User: How can an antibody grip a largely helical surface where acidic and basic side chains are mixed with hydrophobic ones? The target is the phosphoserine phosphatase RsbU N-terminal domain-containing protein from Actinomycetes.

Target sequence: MTGLDDLTRDYRAAFLRYLPRREEAPLHHGYEIGRTAFIDGLSMLELARVHHEVFLEVLRDVSSEDLPKVATAASEFFLEVLATYDMAQRGFHERA

Starting antibody Fv: VH: QVQLQESGPGLVKPSETLSLTCTVSGFSLNHGRFHWVRQAPGKGLEWLGVIDYKGFTLYNTPFTSRLTISVDTSKNQFSLKLSSVTAADTAVYYCARGGPVGGFHWGQGTLVTVSS VL: EIVLTQSPDFQSVTPKEKVTITCRASQSVLRFLHWYQQKPDQSPKLLIKHADELASGIPSRFSGSGSGTDFTLTINSLEAEDAATYYCQQSSLFQLTFGQGTKLEIK

Advisor: It has to cover nonpolar surface without burying charges that lack a partner. All structures and outcomes here are computed predictions, with nothing measured in a lab. H: and L: mark the binder's heavy and light chains, and target residues have no prefix. Numbering is sequential along each chain. Each mutant is built on, and compared with, the template, meaning the best design so far.

User: What does H:L58→V + H:G99→L + H:G102→R do?

Advisor: This mutant ranks higher and becomes the template. In CDR-H3, neither glycine has a steady contact, whereas H:L99 and H:R102 both lie against E24, and the arginine hydrogen-bonds to the R22 backbone. In CDR-H2, H:V58 meets M87 where leucine meets R90. The longer CDR-H3 side chains plausibly help, but the binder also shifts, and no edit can be credited alone.

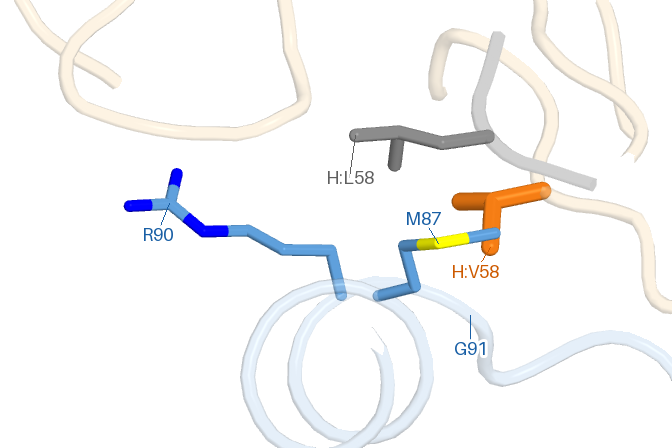
H:L58→V near M87, R90 and G91, with the old side chain gray, the new one orange and target residues blue. Throughout, dashed lines are the polar contacts of just the one model drawn; some don't hold up in repeat predictions, and the text doesn't count them.

User: What about H:H31→Y + L:Q95→P?

Advisor: The pair is predicted to be advantageous and is carried forward. In CDR-H1, histidine reaches only H28, while tyrosine spreads across E24, A25 and H28. In CDR-L3, proline gives up a faint touch on R90. Nearby, L:L93 gains contact with R90 and the L:F94 backbone loses a hydrogen bond to D86. Broader aromatic coverage, a stiffer loop or both may contribute.

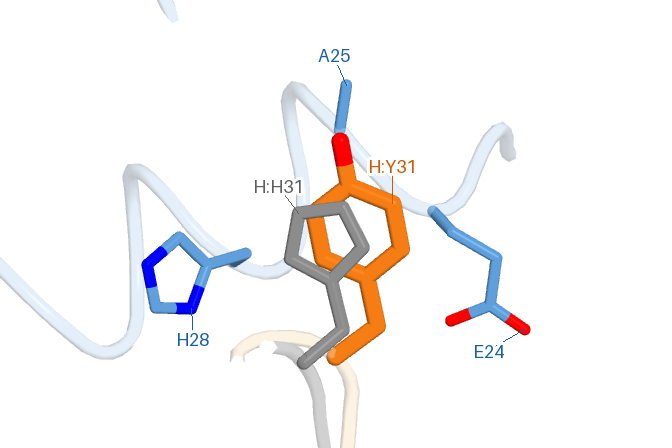
H:H31→Y beside E24, A25 and H28.

User: And H:V58→L + H:R102→W + L:F94→N?

Advisor: It is predicted to bind worse. In the template, H:R102 forms salt bridges with E24 and E76 and hydrogen bonds with Y18 and the R22 backbone. Tryptophan merely rests against R22, E24 and L27. L:N94 gains hydrogen bonds to D86 and R90 but leaves M87, while H:L58 adds R90. Losing the arginine's polar network is a likely cost, though it is not isolated.

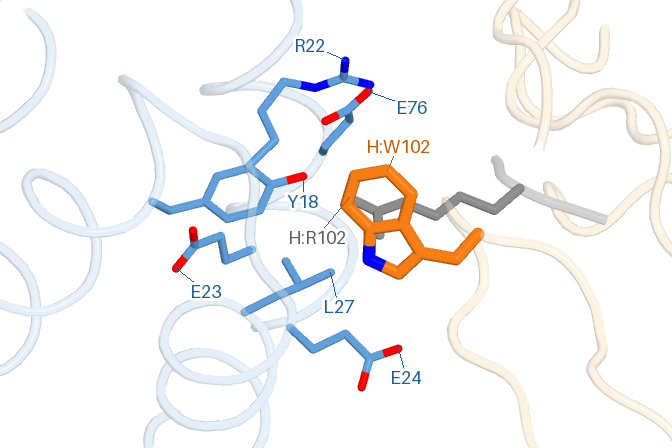
H:R102→W among Y18, R22, E24, L27 and E76.

User: How does H:F56→V + H:T57→L + H:V58→Q fare?

Advisor: These CDR-H2 edits are predicted to be damaging. H:F56 contacts F38, T84, M87 and F92, of which valine keeps only M87. H:Q58 trades M87 for R90, and either residue at heavy position 57 only skims the target. The salt bridge from H:D52 to R35 also disappears, suggesting that the combination disturbs the rest of the loop.

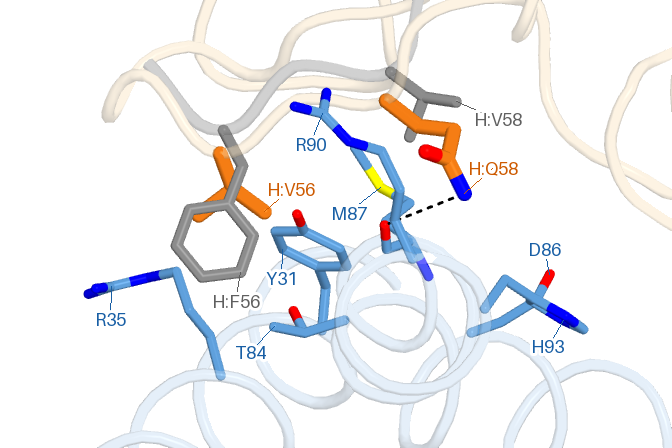
H:F56→V + H:V58→Q with Y31, R35, T84, M87 and R90.

User: What happens with H:D52→Y + H:K54→N + L:F32→M?

Advisor: The mutant ranks far lower. In the template, H:D52 hydrogen-bonds to Y31 and pairs with R35, H:K54 lies along R35, and L:F32 covers L79. The mutant cannot be placed reliably on the target, so its contacts are unknown. Replacing a small, paired acid with a bulky ring is a reasonable suspect, but the other edits may share the blame.

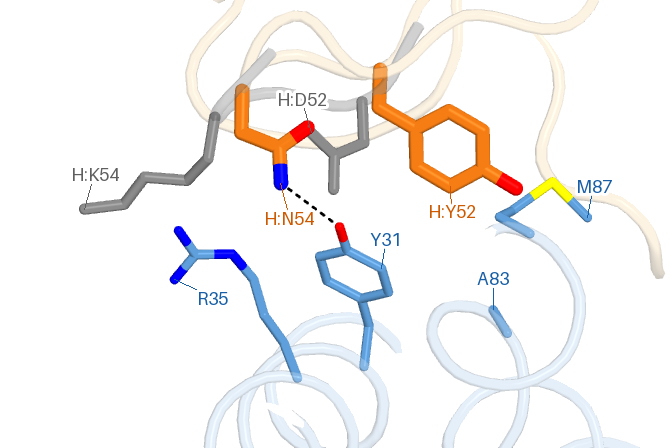
H:D52→Y + H:K54→N with Y31, R35, A83 and M87.

User: What of H:V58→T + L:F32→I?

Advisor: Binding is predicted to be worse. Threonine keeps M87 and adds a hydrogen bond to R90, but in CDR-L1 isoleucine hardly reaches L79, which phenylalanine covers. The binder shifts, and H:Y31 loses A25. The new hydrogen bond apparently does not make up for these changes.

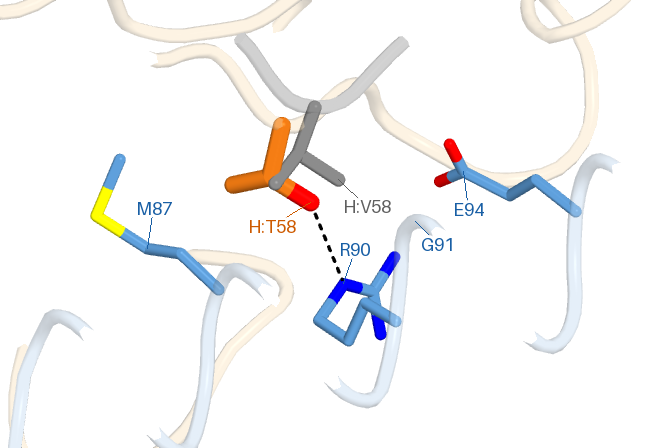
H:V58→T near M87, R90, G91 and E94.

User: And H:G55→A?

Advisor: It ranks lower. This CDR-H2 glycine only grazes R35 and E94, and alanine has no lasting contact. Elsewhere, packing is lost between H:N30 and H28 and between L:L93 and R90. The local contacts explain little, but the loop may need a backbone shape that glycine adopts more easily.

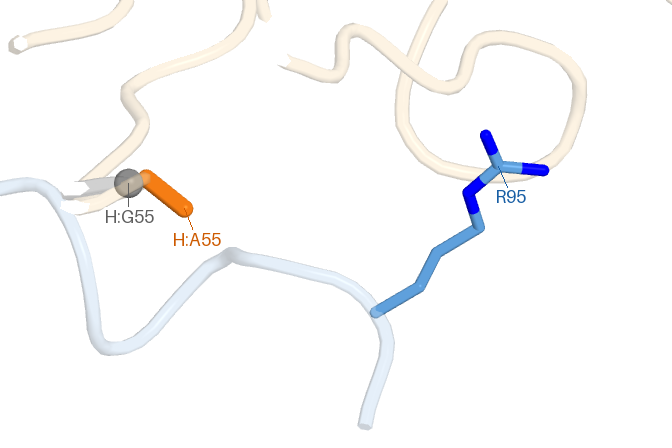
H:G55→A with R95.

User: What does H:N30→Y + H:Y31→N + H:R97→K do?

Advisor: The combination is predicted to be severely damaging. H:N30 sits against H28 and hydrogen-bonds to it through the backbone, whereas H:Y30 just brushes E32. H:N31 keeps H28 but loses the tyrosine's reach to E24 and A25. Lysine preserves the arginine's salt bridge to E24, so the CDR-H1 losses seem the likelier cause.

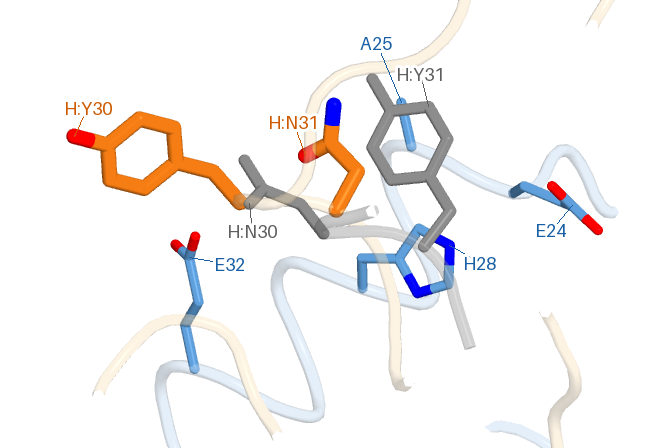
H:N30→Y + H:Y31→N beside E24, A25, H28 and E32.

User: How about L:F94→E?

Advisor: This mutant is predicted to bind far worse. The CDR-L3 phenylalanine lies against M87 and R90, and with glutamate no dependable arrangement emerges. An acid might seem a natural partner for R90, but it removes nonpolar cover from methionine and puts negative charge near D86. Either could explain the result.

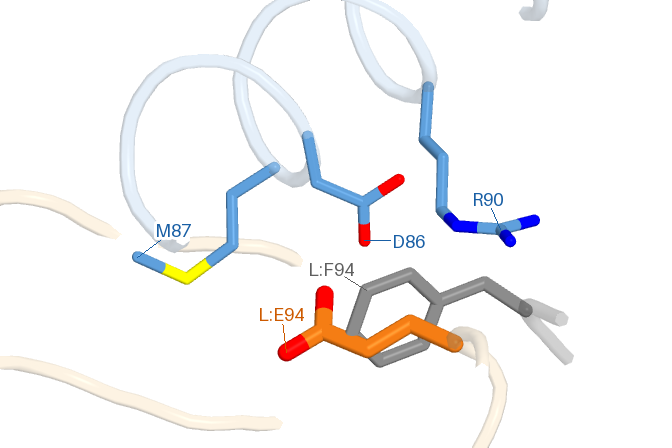
L:F94→E with D86, M87 and R90.

User: And H:L99→A + L:F32→L + L:L93→S?

Advisor: Together they rank lower. H:L99 is only marginally in contact in this template, as is its replacement, and L:L32 still reaches L79. Serine, however, loses the contact L:L93 makes with R90, and CDR-H1 loses some packing on H28 and A25. Leucine may suit the nonpolar stem of R90, although that edit is not isolated.

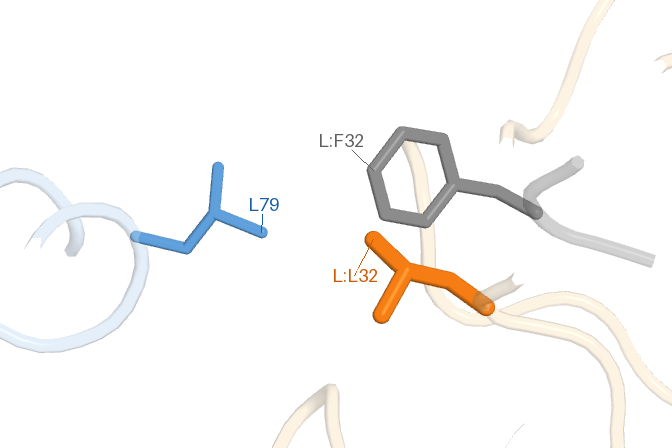
L:F32→L beside L79.

User: What happens with H:G55→Y + L:L93→Y + L:F94→E?

Advisor: The set is predicted to be highly damaging. H:Y55 finds no steady partner in place of glycine's faint contacts, L:Y93 scarcely reaches R90, and L:E94 keeps R90 but loses M87. The binder shifts, pulling H:N30 off H28. Since L:F94→E ranks far lower alone, it could account for much of this.

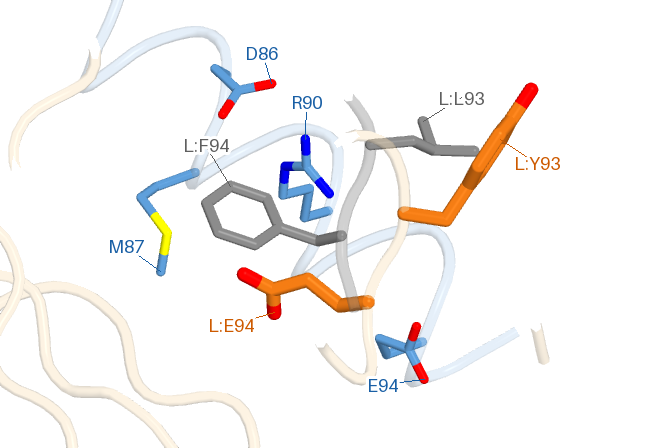
L:L93→Y + L:F94→E near D86, M87, R90 and E94.

User: What about H:F56→L?

Advisor: It is predicted to bind better and becomes the template. Leucine retains M87 while giving up the ring's contacts with F38, T84 and F92, so the contacts do not explain the gain. Leucine may simply fit more comfortably beside M87. Smaller need not be better, since valine here belongs to a lower-ranking mutant, albeit with other edits.

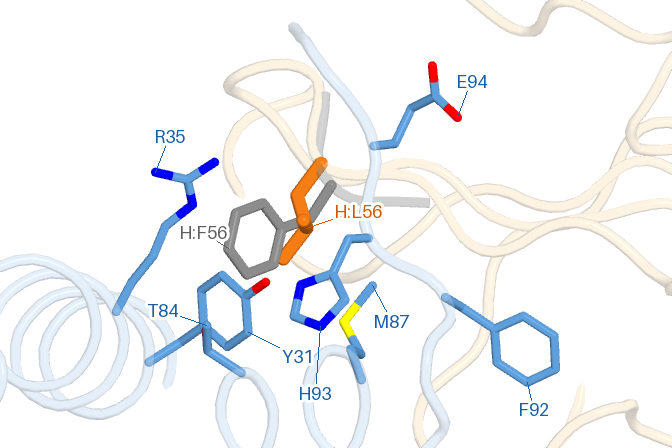
H:F56→L with Y31, R35, T84, M87 and F92.

User: And H:N30→K?

Advisor: The edit is predicted to be tolerated, ranking about the same, so the template keeps asparagine. Both residues lean on H28 and hydrogen-bond to it through the backbone, which probably explains why the side chains can be exchanged. Elsewhere, H:L56 picks up T84.

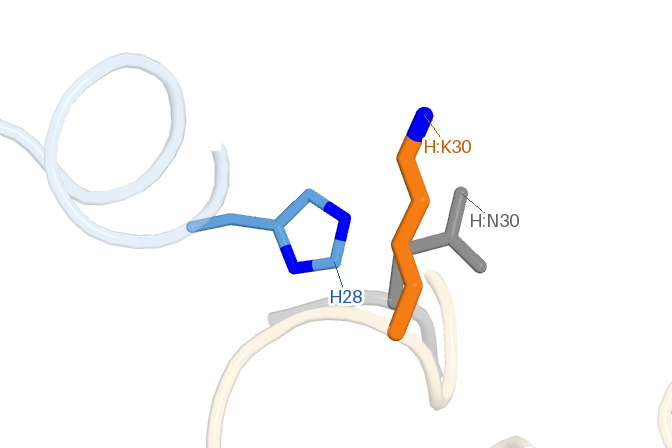
H:N30→K beside H28.

User: How does H:N30→K + H:V101→S fare?

Advisor: This pair ranks lower. Lysine again preserves the H28 contacts. In CDR-H3, valine lightly touches E76 and L79, while serine settles against E76 alone, and H:Y53 loses Y31. Because the lysine is tolerated by itself, serine is the probable cause, perhaps through lost nonpolar bulk or an altered loop shape.

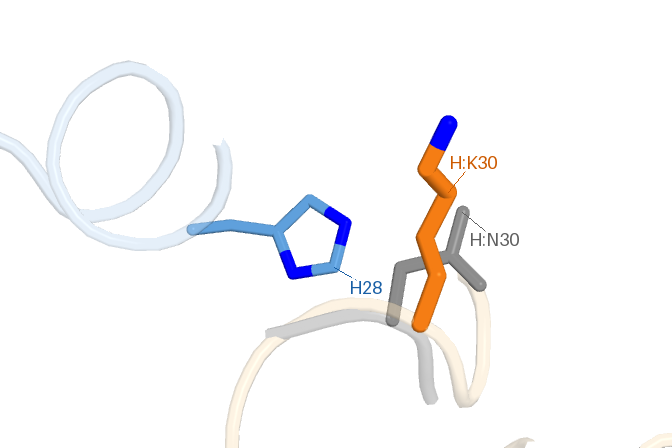
H:N30→K and H28 in the double mutant.

User: What does H:L29→I do?

Advisor: The mutant ranks about level with the template and is not carried forward. Neither residue holds a contact with the target, although H:L56 gains T84. Exchanging similar hydrophobic side chains here apparently changes little.

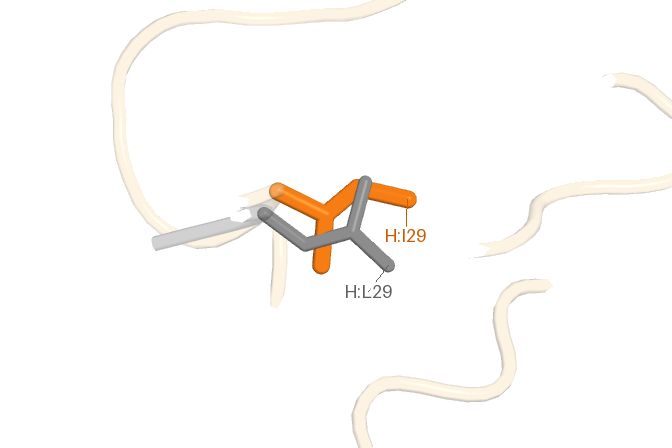
H:L29→I, with no target residue close enough to draw.

User: And H:N30→K + H:K54→E + L:F94→Y?

Advisor: It is predicted to bind worse. H:K30 keeps H28, and H:E54 adds a salt bridge to the existing R35 contact. L:Y94 retains M87 and R90, adding D86 and a backbone hydrogen bond to R90. However, H:Y53 loses its hydrogen bond to E32. That loss, or the cost of stripping water from new polar groups, may outweigh the gains, but the contacts do not settle it.

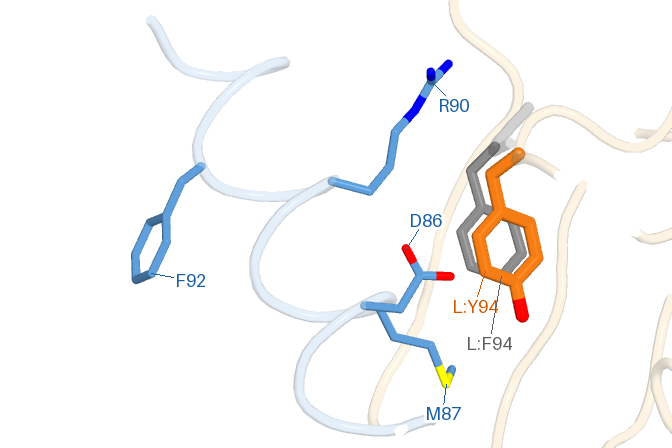
L:F94→Y near D86, M87, R90 and F92.

User: Which design is best overall?

Advisor: It is the template carrying H:H31→Y + H:F56→L + H:L58→V + H:G99→L + H:G102→R + L:Q95→P. It ranks far higher than the starting antibody, and its interface is predicted with moderate confidence.

Final sequences: VH: QVQLQESGPGLVKPSETLSLTCTVSGFSLNYGRFHWVRQAPGKGLEWLGVIDYKGLTVYNTPFTSRLTISVDTSKNQFSLKLSSVTAADTAVYYCARGLPVRGFHWGQGTLVTVSS VL: EIVLTQSPDFQSVTPKEKVTITCRASQSVLRFLHWYQQKPDQSPKLLIKHADELASGIPSRFSGSGSGTDFTLTINSLEAEDAATYYCQQSSLFPLTFGQGTKLEIK

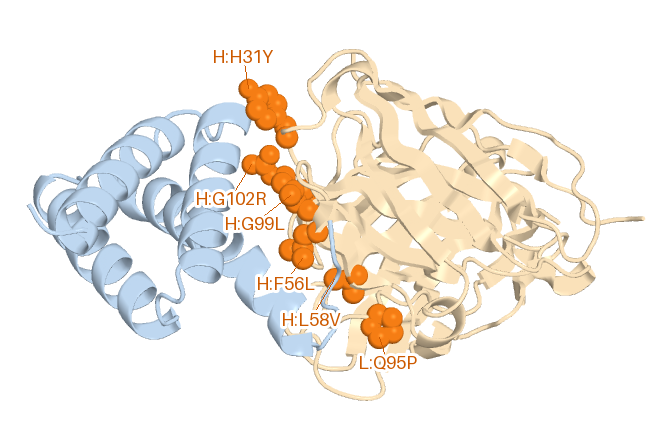
The whole final complex, with the target pale blue, the binder pale orange and side chains that differ from the start as orange spheres.

User: What does this target want from a binder?

Advisor: The predictions favor matched charges alongside nonpolar cover. Arginines serve the acidic residues: H:R33 pairs with E80, H:R97 with E24, and H:R102 with E24 and E76 while hydrogen-bonding to Y18. The small acid H:D52 engages R35 and Y31. Tyrosines cover the neighboring helical surface, H:Y31 over E24, A25 and H28, and H:Y53 over H28, Y31 and R35 with a hydrogen bond to E32.

Around M87 and R90, they favor aliphatic H:L56, H:V58 and L:L93 with aromatic L:F94, while L:F32 covers L79. They argue most directly against an acid at L:F94 and against replacing H:G55, even with alanine, and probably against serine at H:V101. Removing H:Y31, H:D52 or H:R102 also looks unfavorable, though that evidence comes from combined edits.